The binder covers a stretch of helices, strands and loops on its target, a Kazal-like domain-containing protein. Much of this surface is hydrophobic, with charged side chains and exposed backbone groups in between.

Target sequence: MSNKLFIVLSLMCAMFGTLNATGETECPQICPALYAPVCATDGKIFKEFSNSCELKSSNCRLERSSLKPYVATLMDWCSTELVENVEELLVKLNNLDIATPQCLKPCPMIYQPVCISNGKYRTLASNVCLMENINCALGKENNFKVLQDGTC

The starting design is an 87-residue minibinder with three helices: DEDIEEIIELIFRMFIETKRIMKEDGNPELYISGLMYLINIVIILRERLKNSKDNDGKSEKLLEYLRIMLREMMRDFREFFRDSPRN

Here is the predicted structure of the unmutated complex.
């Protein structure tokens, strides 16, 4: 196992550990017969729901039974077995050629934090390269700027 | 490499958890920072797999999986800011 794998796994475990404590609210009850399909997953399987109301209703029943709820994702995940059928998926999605912005780049995993803001949100970027990627992703209307070196 | 498949699955699970927590807890600063970090990891993994010499069929499947995951991450990120215009 490489040092990079261990570092990545450690970060993922820390994020999972901090994200587990939430409360539950009242469930949605009756859903309309609207067909606006939603793909969802619990991280292992993918399931299609007829609409988002049915997803919320199913999740409420699962959580009351102490089972893991589903989270919405792209319909592409429900279309095929992606890991096993990549070439078949590519044929089906041929006109969905998705280009990521060319300005996105792999940033070094170096911790040189900066406090950044776009005027509405203030957050920490682990380094300036990550801020540049977020600006690339969002376009000029949501640009983040460095407020100060270090944490907020 | 069996380790890289496990890493990709863990990244996907963490991405799904960030969606849940933003929706339930409404902590936008943590969501922005966390998703930006996950996007960078996906970009790094794609570059590593593109430079790999082995397993043409398997590497191709994993590259497509990462491409679709990155697309969903980017779409979610852009949609988050669409509903929250900048001041």
């Amino acid at each position: 196992m490489s040092n990079k794998l261990f570092i990545v796994l450690s970060l993922m475990c820390a994020m999972f550990g901090t994200l587990n404590a939430t409360g539950e609210t009242e469930c949605p009850q009756i859903c309309p017969a609207l067909y606006a399909p939603v793909c969802a997953t619990d991280g292992k399987i993918f399931k299609e729901f007829s609409n988002s109301c049915e997803l919320k209703s199913s999740n409420c029943r699962l959580e009351r039974s102490s089972l893991k709820p589903y989270v919405a994702t792209l319909m592409d995940w429900c279309s095929t077995e992606l890991v096993e059928n990549v070439e078949e998926l590519l044929v089906k999605l041929n006109n969905l050629d998705i280009a990521t912005p060319q300005c996105l780049k792999p940033c070094p995993m170096i911790y040189q934090p900066v406090c950044i803001s776009n005027g509405k949100y203030r957050t920490l970027a682990s380094n300036v390269c990550l801020m540049e990627n977020i600006n690339c992703a969002l376009g000029k209307e949501n640009n983040f700027k460095v407020l100060q070196d270090g944490t907020c | 490499d069996e380790d890289i498949e496990e890493i990709i699955e863990l990244i996907f699970r963490m991405f799904i958890e960030t969606k849940r927590i933003m929706k339930e807890d409404g902590n936008p600063e943590l969501y922005i920072s966390g998703l930006m970090y996950l996007i960078n990891i996906v970009i790094i993994l794609r570059e590593r797999l593109k430079n790999s010499k082995d397993n043409d069929g398997k590497s191709e499947k994993l590259l497509e999986y990462l491409r679709i995951m990155l697309r969903e991450m980017m779409r979610d990120f852009r949609e988050f800011f669409r509903d929250s215009p900048r001041n």

All structures and binding effects described here are computed, and none has been measured. Each variant is made from the best design so far, called the parent, and mutations are always in the binder.

## Variant 1

Q: What does changing arginine 71 to lysine do in helix 3?

A: The predicted effect is positive, and this becomes the parent. Arginine forms a salt bridge with target Asp76 and rests against Ile98, whereas lysine hydrogen-bonds to the backbone of target Leu93. The shorter cation may suit this loop better.

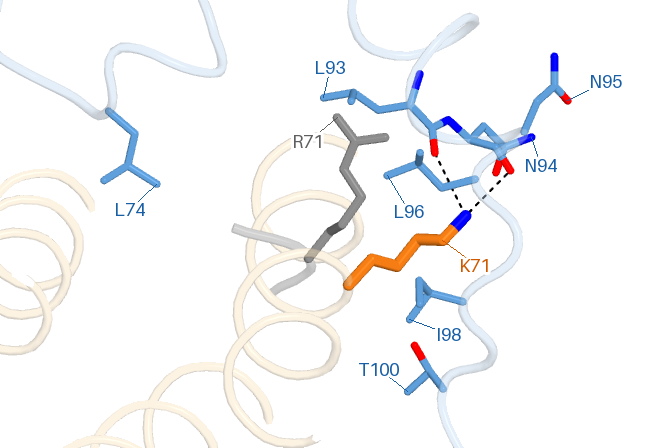
Arginine 71 to lysine, with the old side chain gray, the new one orange, and target residues including Leu93 and Ile98 blue. Dashes in these pictures mark polar contacts in a single prediction; the text follows the consensus of the predictions, so the two can differ.

## Variant 2

Q: How do methionine 69 to leucine and glutamate 72 to leucine fare in helix 3?

A: The pair scores above the parent and is kept. Position 69 has no consistent contact either way. Glu72 touches target Leu74 and hydrogen-bonds to Trp77, which Leu72 only grazes and binder Tyr65 leaves as the pose shifts. Removing a charge from hydrophobic surroundings may help, but neither mutation is tested alone.

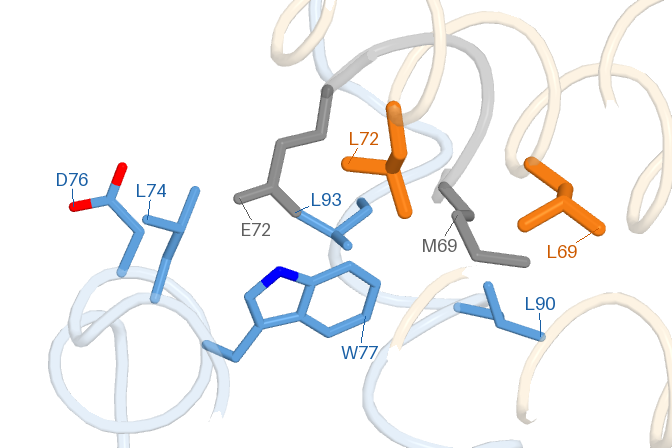
Glutamate 72 to leucine and methionine 69 to leucine, with target Leu74, Trp77 and Leu90.

## Variant 3

Q: What follows from tyrosine 65 to methionine, also in helix 3?

A: The predicted effect is about neutral, so the parent stays. Methionine meets target Glu87 and Leu90, where tyrosine has no lasting contact. The shifted pose also brings binder Glu47 to target Pro106 and binder Lys61 to target Glu87. Added contacts do not guarantee a gain.

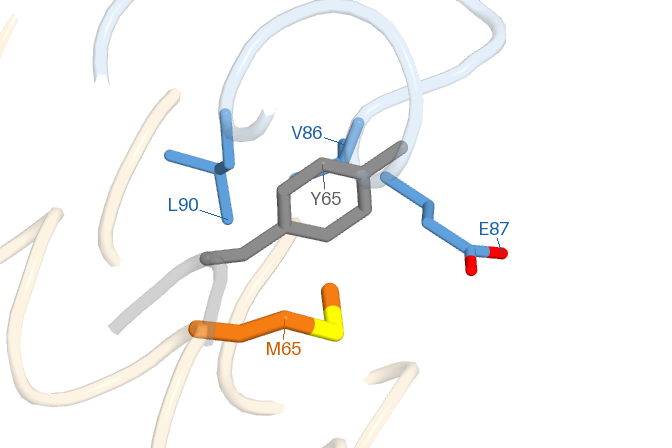
Tyrosine 65 to methionine, with target Val86, Glu87 and Leu90.

## Variant 4

Q: What about isoleucine 32 to valine in helix 2, with lysine 71 to methionine?

A: This is expected to be a much weaker binder, and it cannot be placed reliably. In the parent, Ile32 lies against target Tyr121, Thr123 and Phe144, while Lys71 brushes target Ile98 and Thr100. Either reduced packing or the lost charge could be responsible.

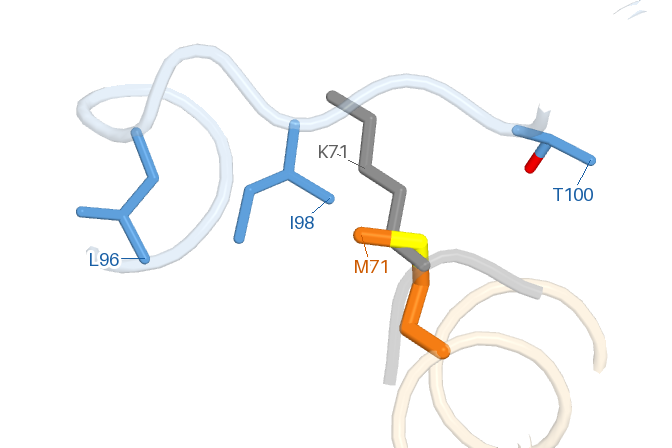
Lysine 71 to methionine, with target Leu96, Ile98 and Thr100.

## Variant 5

Q: How does glutamate 9 to alanine in helix 1 combine with leucine 72 to lysine?

A: The variant scores far below the parent. Neither residue at position 9 holds a contact. Lys72 presses on target Trp77, which leucine only skims, and helix 3 loses contacts with target Thr100 and Ala137. Partly burying a charge may be costly, although the alanine could contribute.

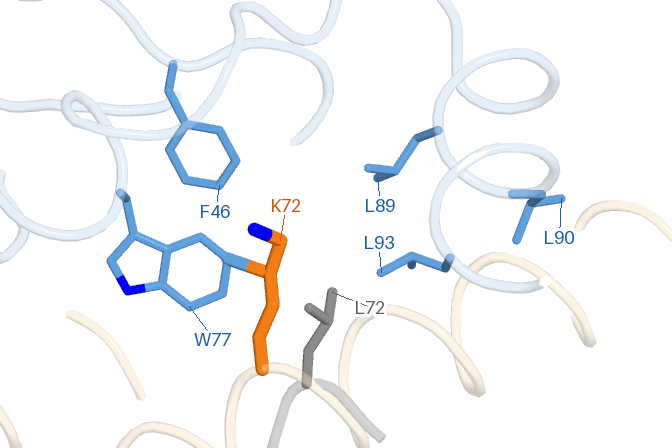
Leucine 72 to lysine, with target Trp77, Leu89 and Leu93.

## Variant 6

Q: What is the effect of isoleucine 44 to tryptophan in helix 2?

A: The predicted effect is strongly negative. Isoleucine touches target Pro106 and Met109, while tryptophan keeps only Met109. Binder Asn40 also trades its hydrogen bond to the backbone of target Cys107 for one to Asn133. The bulky ring probably disturbs the fit along this loop.

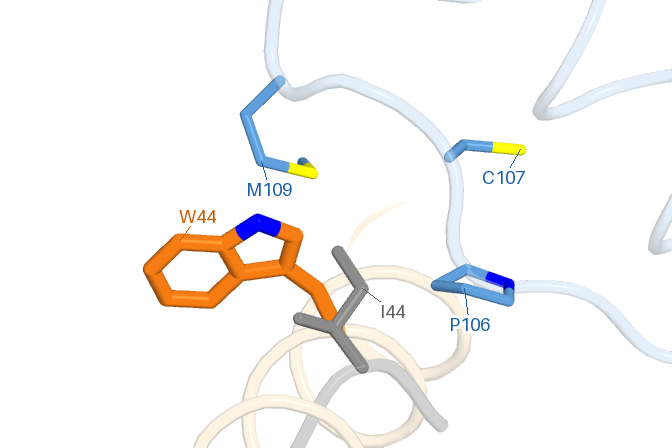
Isoleucine 44 to tryptophan, with target Pro106, Cys107 and Met109.

## Variant 7

Q: What happens with glutamate 5 to arginine in helix 1 and isoleucine 43 to leucine in helix 2?

A: The result is expected to be a stronger binder, and both mutations carry forward. The pose shifts, and Arg5 reaches target Val83, where glutamate has no stable partner. Leu43 keeps isoleucine's contacts with target Leu104, Lys105 and Pro106. Arginine may suit the acidic stretch around Val83, or leucine's shape may fit better.

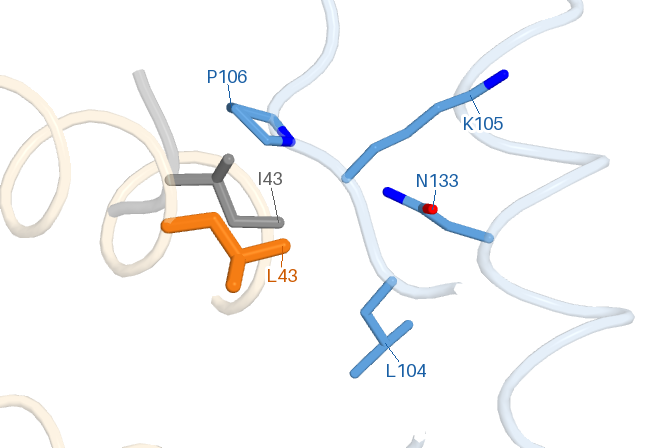
Isoleucine 43 to leucine, with target Leu104, Lys105 and Pro106.

## Variant 8

Q: What if glutamate 64 to serine accompanies tyrosine 65 to methionine in helix 3?

A: This scores above the parent and replaces it. Position 64 lets go of target Leu90, while Met65 settles against Leu90 and Glu87, replacing tyrosine's glancing contact. In the shifted pose, binder Arg5 forms a salt bridge with target Glu87, and binder Arg13 hydrogen-bonds to the backbone of target Val83. Met65 alone is neutral in an earlier parent, so the gain may depend on serine or on the changed background.

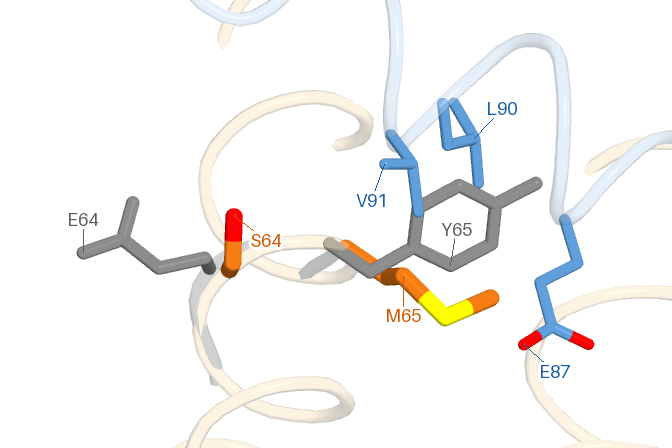
Tyrosine 65 to methionine and glutamate 64 to serine, with target Glu87 and Leu90 and the old binder overlaid on the new pose.

## Variant 9

Q: How do proline 28 to isoleucine in helix 2 and proline 85 to alanine in the tail fare?

A: Their predicted effect is negative. Position 28 stays against target Tyr121, and Ala85 gains a faint contact with target Lys120. The pose shifts and binder Lys71 loses its packing against target Leu96. The prolines may help set the backbone's shape.

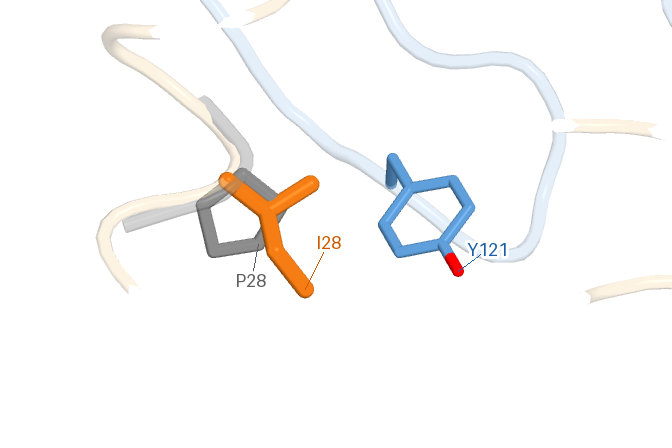
Proline 28 to isoleucine, with target Tyr121 and the old binder overlaid on the new pose.

## Variant 10

Q: What comes of asparagine 40 to histidine in helix 2, with phenylalanine 81 to tyrosine in helix 3?

A: The pair scores far below the parent, with no dependable pose. The parent's Asn40 hydrogen-bonds to the backbone of target Cys107, and its Phe81 nestles among target Tyr121, Leu138, Asn142 and Phe144. Histidine may break that bond, or tyrosine's hydroxyl may fit poorly in the largely nonpolar pocket.

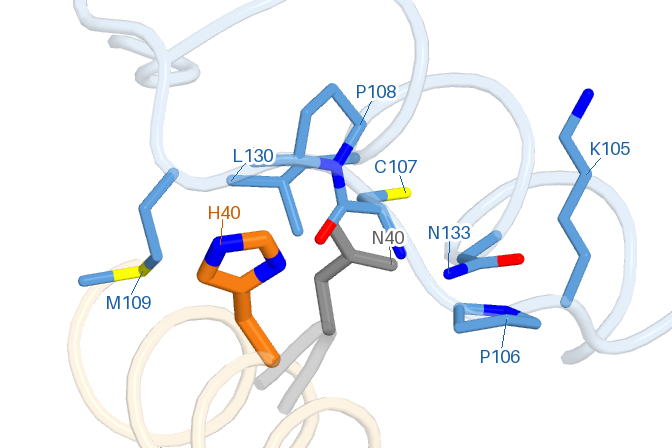
Asparagine 40 to histidine, with target Cys107, Leu130 and Asn133.

## Variant 11

Q: And asparagine 40 to tyrosine, with arginine 75 to tryptophan in helix 3?

A: A much weaker binder is expected, and its placement is uncertain. In the parent, Asn40 fits against target Cys107 and Leu130, and Arg75 lies on target Ile98. Both replacements of Asn40 accompany large losses, suggesting little room for a ring, though neither is isolated.

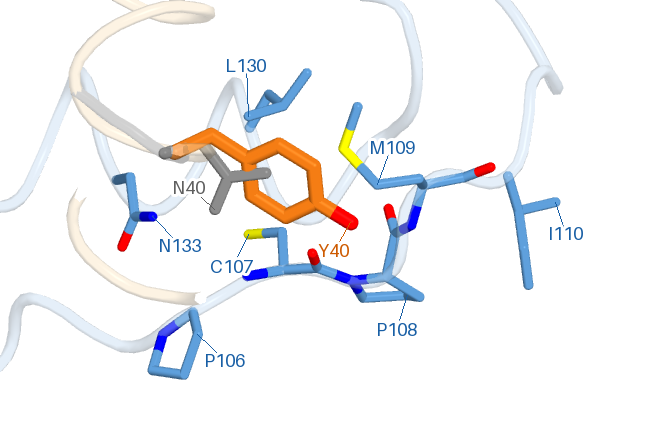
Asparagine 40 to tyrosine, overlaid on the parent's pose, with target Cys107 and Leu130.

## Variant 12

Q: What do isoleucine 32 to phenylalanine and, in helix 3, isoleucine 68 to serine do?

A: Together they score below the parent. Phe32 keeps target Tyr121 but exchanges Phe144 for Thr123. Ser68 still touches target Leu90 and Leu93 and adds hydrogen bonds to the backbone of Leu90 and Asn94. These bonds may not repay the loss of isoleucine's hydrophobic bulk.

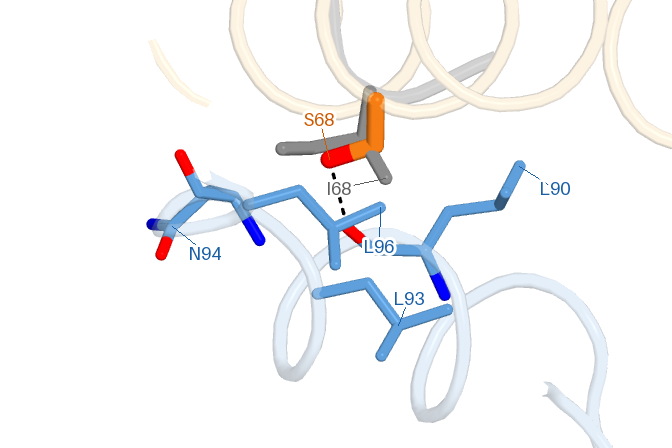
Isoleucine 68 to serine, with target Leu90, Leu93 and Asn94.

## Variant 13

Q: What about glutamate 29 to leucine in helix 2 and phenylalanine 77 to tryptophan in helix 3?

A: The predicted effect is negative. Leu29 gains target Tyr121 but loses Arg122 and the backbone hydrogen bond to Thr123. Trp77 retains target Ile134 and Ala137 but not Leu138. Either loss might outweigh helix 1's new contacts with the target's own Trp77.

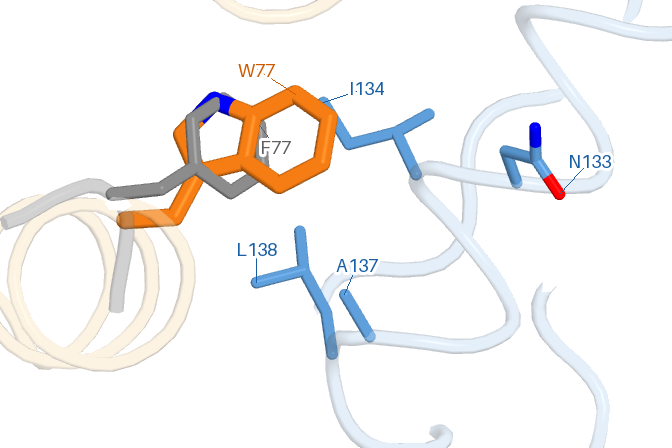
Phenylalanine 77 to tryptophan, with target Ile134, Ala137 and Leu138.

## Variant 14

Q: How does proline 28 to methionine fare?

A: It is expected to give a weaker binder. Both residues touch target Tyr121, but the pose shifts, moving binder Ile16 from target Thr80 to Trp77. Since isoleucine also keeps the Tyr121 contact in a lower-scoring variant, proline's rigid shape may be what matters.

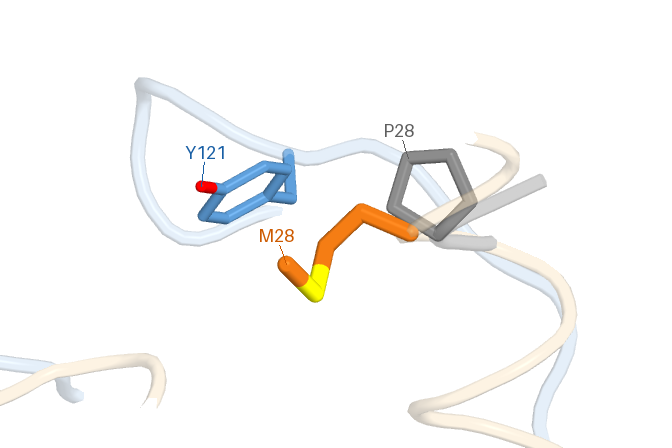
Proline 28 to methionine, with target Tyr121.

## Variant 15

Q: What follows from glutamate 29 to alanine and tyrosine 37 to isoleucine in helix 2?

A: The predicted effect is strongly negative, and no trustworthy pose emerges. The parent's Glu29 lies along target Arg122 and Thr123, and its Tyr37 covers target Met109. Smaller side chains may leave gaps at either site.

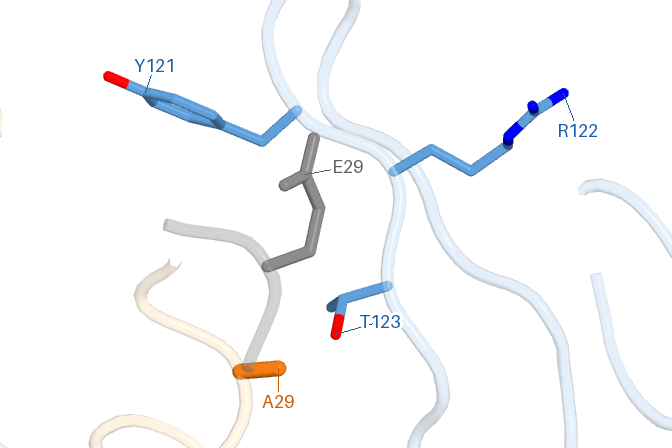
Glutamate 29 to alanine, overlaid on the parent's pose, with target Tyr121, Arg122 and Thr123.

## Variant 16

Q: What happens with leucine 72 to methionine and, in the tail, serine 84 to asparagine?

A: The variant scores about level with the parent, which stays. Met72 keeps target Trp77 and Leu93 but loses Leu96. Asn84, like serine, only grazes target Tyr121, and also brushes Lys120. Position 72 seems to accept another flexible hydrophobic residue.

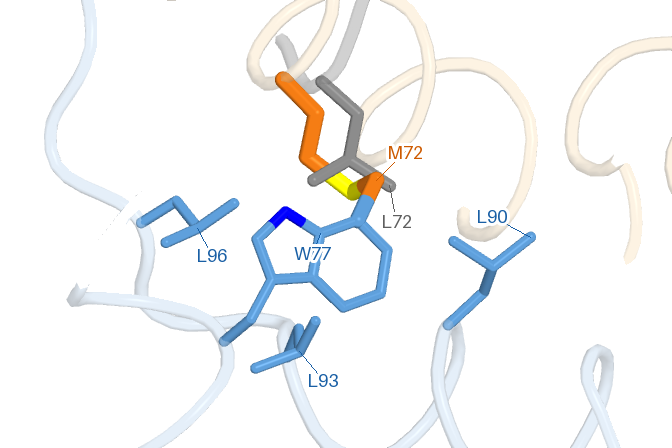
Leucine 72 to methionine, with target Trp77, Leu93 and Leu96.

## Variant 17

Q: How do glutamate 29 to aspartate and, in helix 3, phenylalanine 80 to threonine fare?

A: Predicted binding is essentially unchanged, and the parent remains. Although the pose shifts, Asp29 preserves the contact with target Arg122 and the backbone hydrogen bond to Thr123. Thr80 hardly reaches target Tyr121, so phenylalanine's packing there may be dispensable.

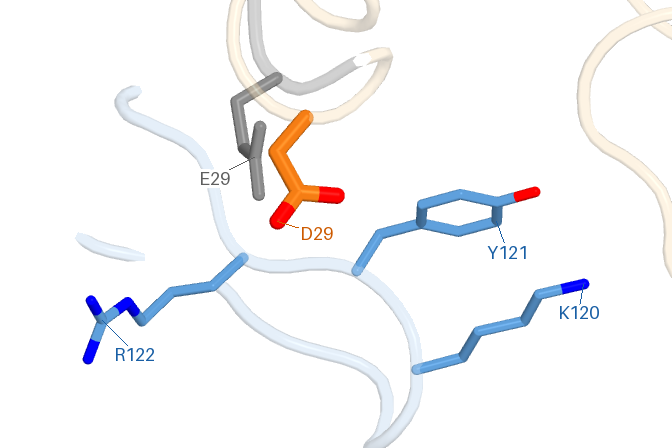
Glutamate 29 to aspartate, with target Tyr121 and Arg122 and the old binder overlaid on the new pose.

## What the predictions favor

The best design is variant 8, which scores far above the start and has a confidently predicted interface. It carries Arg5, Leu43, Ser64, Met65, Leu69, Lys71 and Leu72.

Final sequence: DEDIREIIELIFRMFIETKRIMKEDGNPELYISGLMYLINIVLILRERLKNSKDNDGKSEKLLSMLRILLKLMMRDFREFFRDSPRN

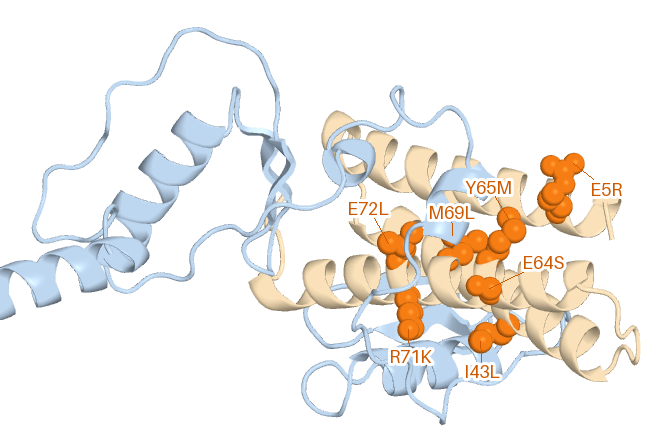
The final complex, with the target pale blue, the binder pale orange, and side chains that differ from the start as orange spheres.

On helix 3, the predictions favor aliphatic side chains at 65, 68, 69 and 72, facing the target's Trp77, Leu90 and Leu93 patch, and lysine at 71 to reach the adjoining loop's backbone. Phenylalanines at 77 and 81 cover target Ile134, Leu138 and Phe144. On helix 1, Arg5 pairs with target Glu87.

On helix 2, they favor Pro28, an acidic residue at 29 and Ile32 around target Tyr121 to Thr123. Binder Tyr37, Asn40, Leu43 and Ile44 line the target loop from Leu104 to Met109, with Asn40 bonding to its backbone.

Single mutations argue against tryptophan at 44 and methionine at 28. Paired mutations, with less certainty, argue against rings at 40, lysine at 72, serine at 68, resizing Ile32 and enlarging the aromatics at 77 and 81.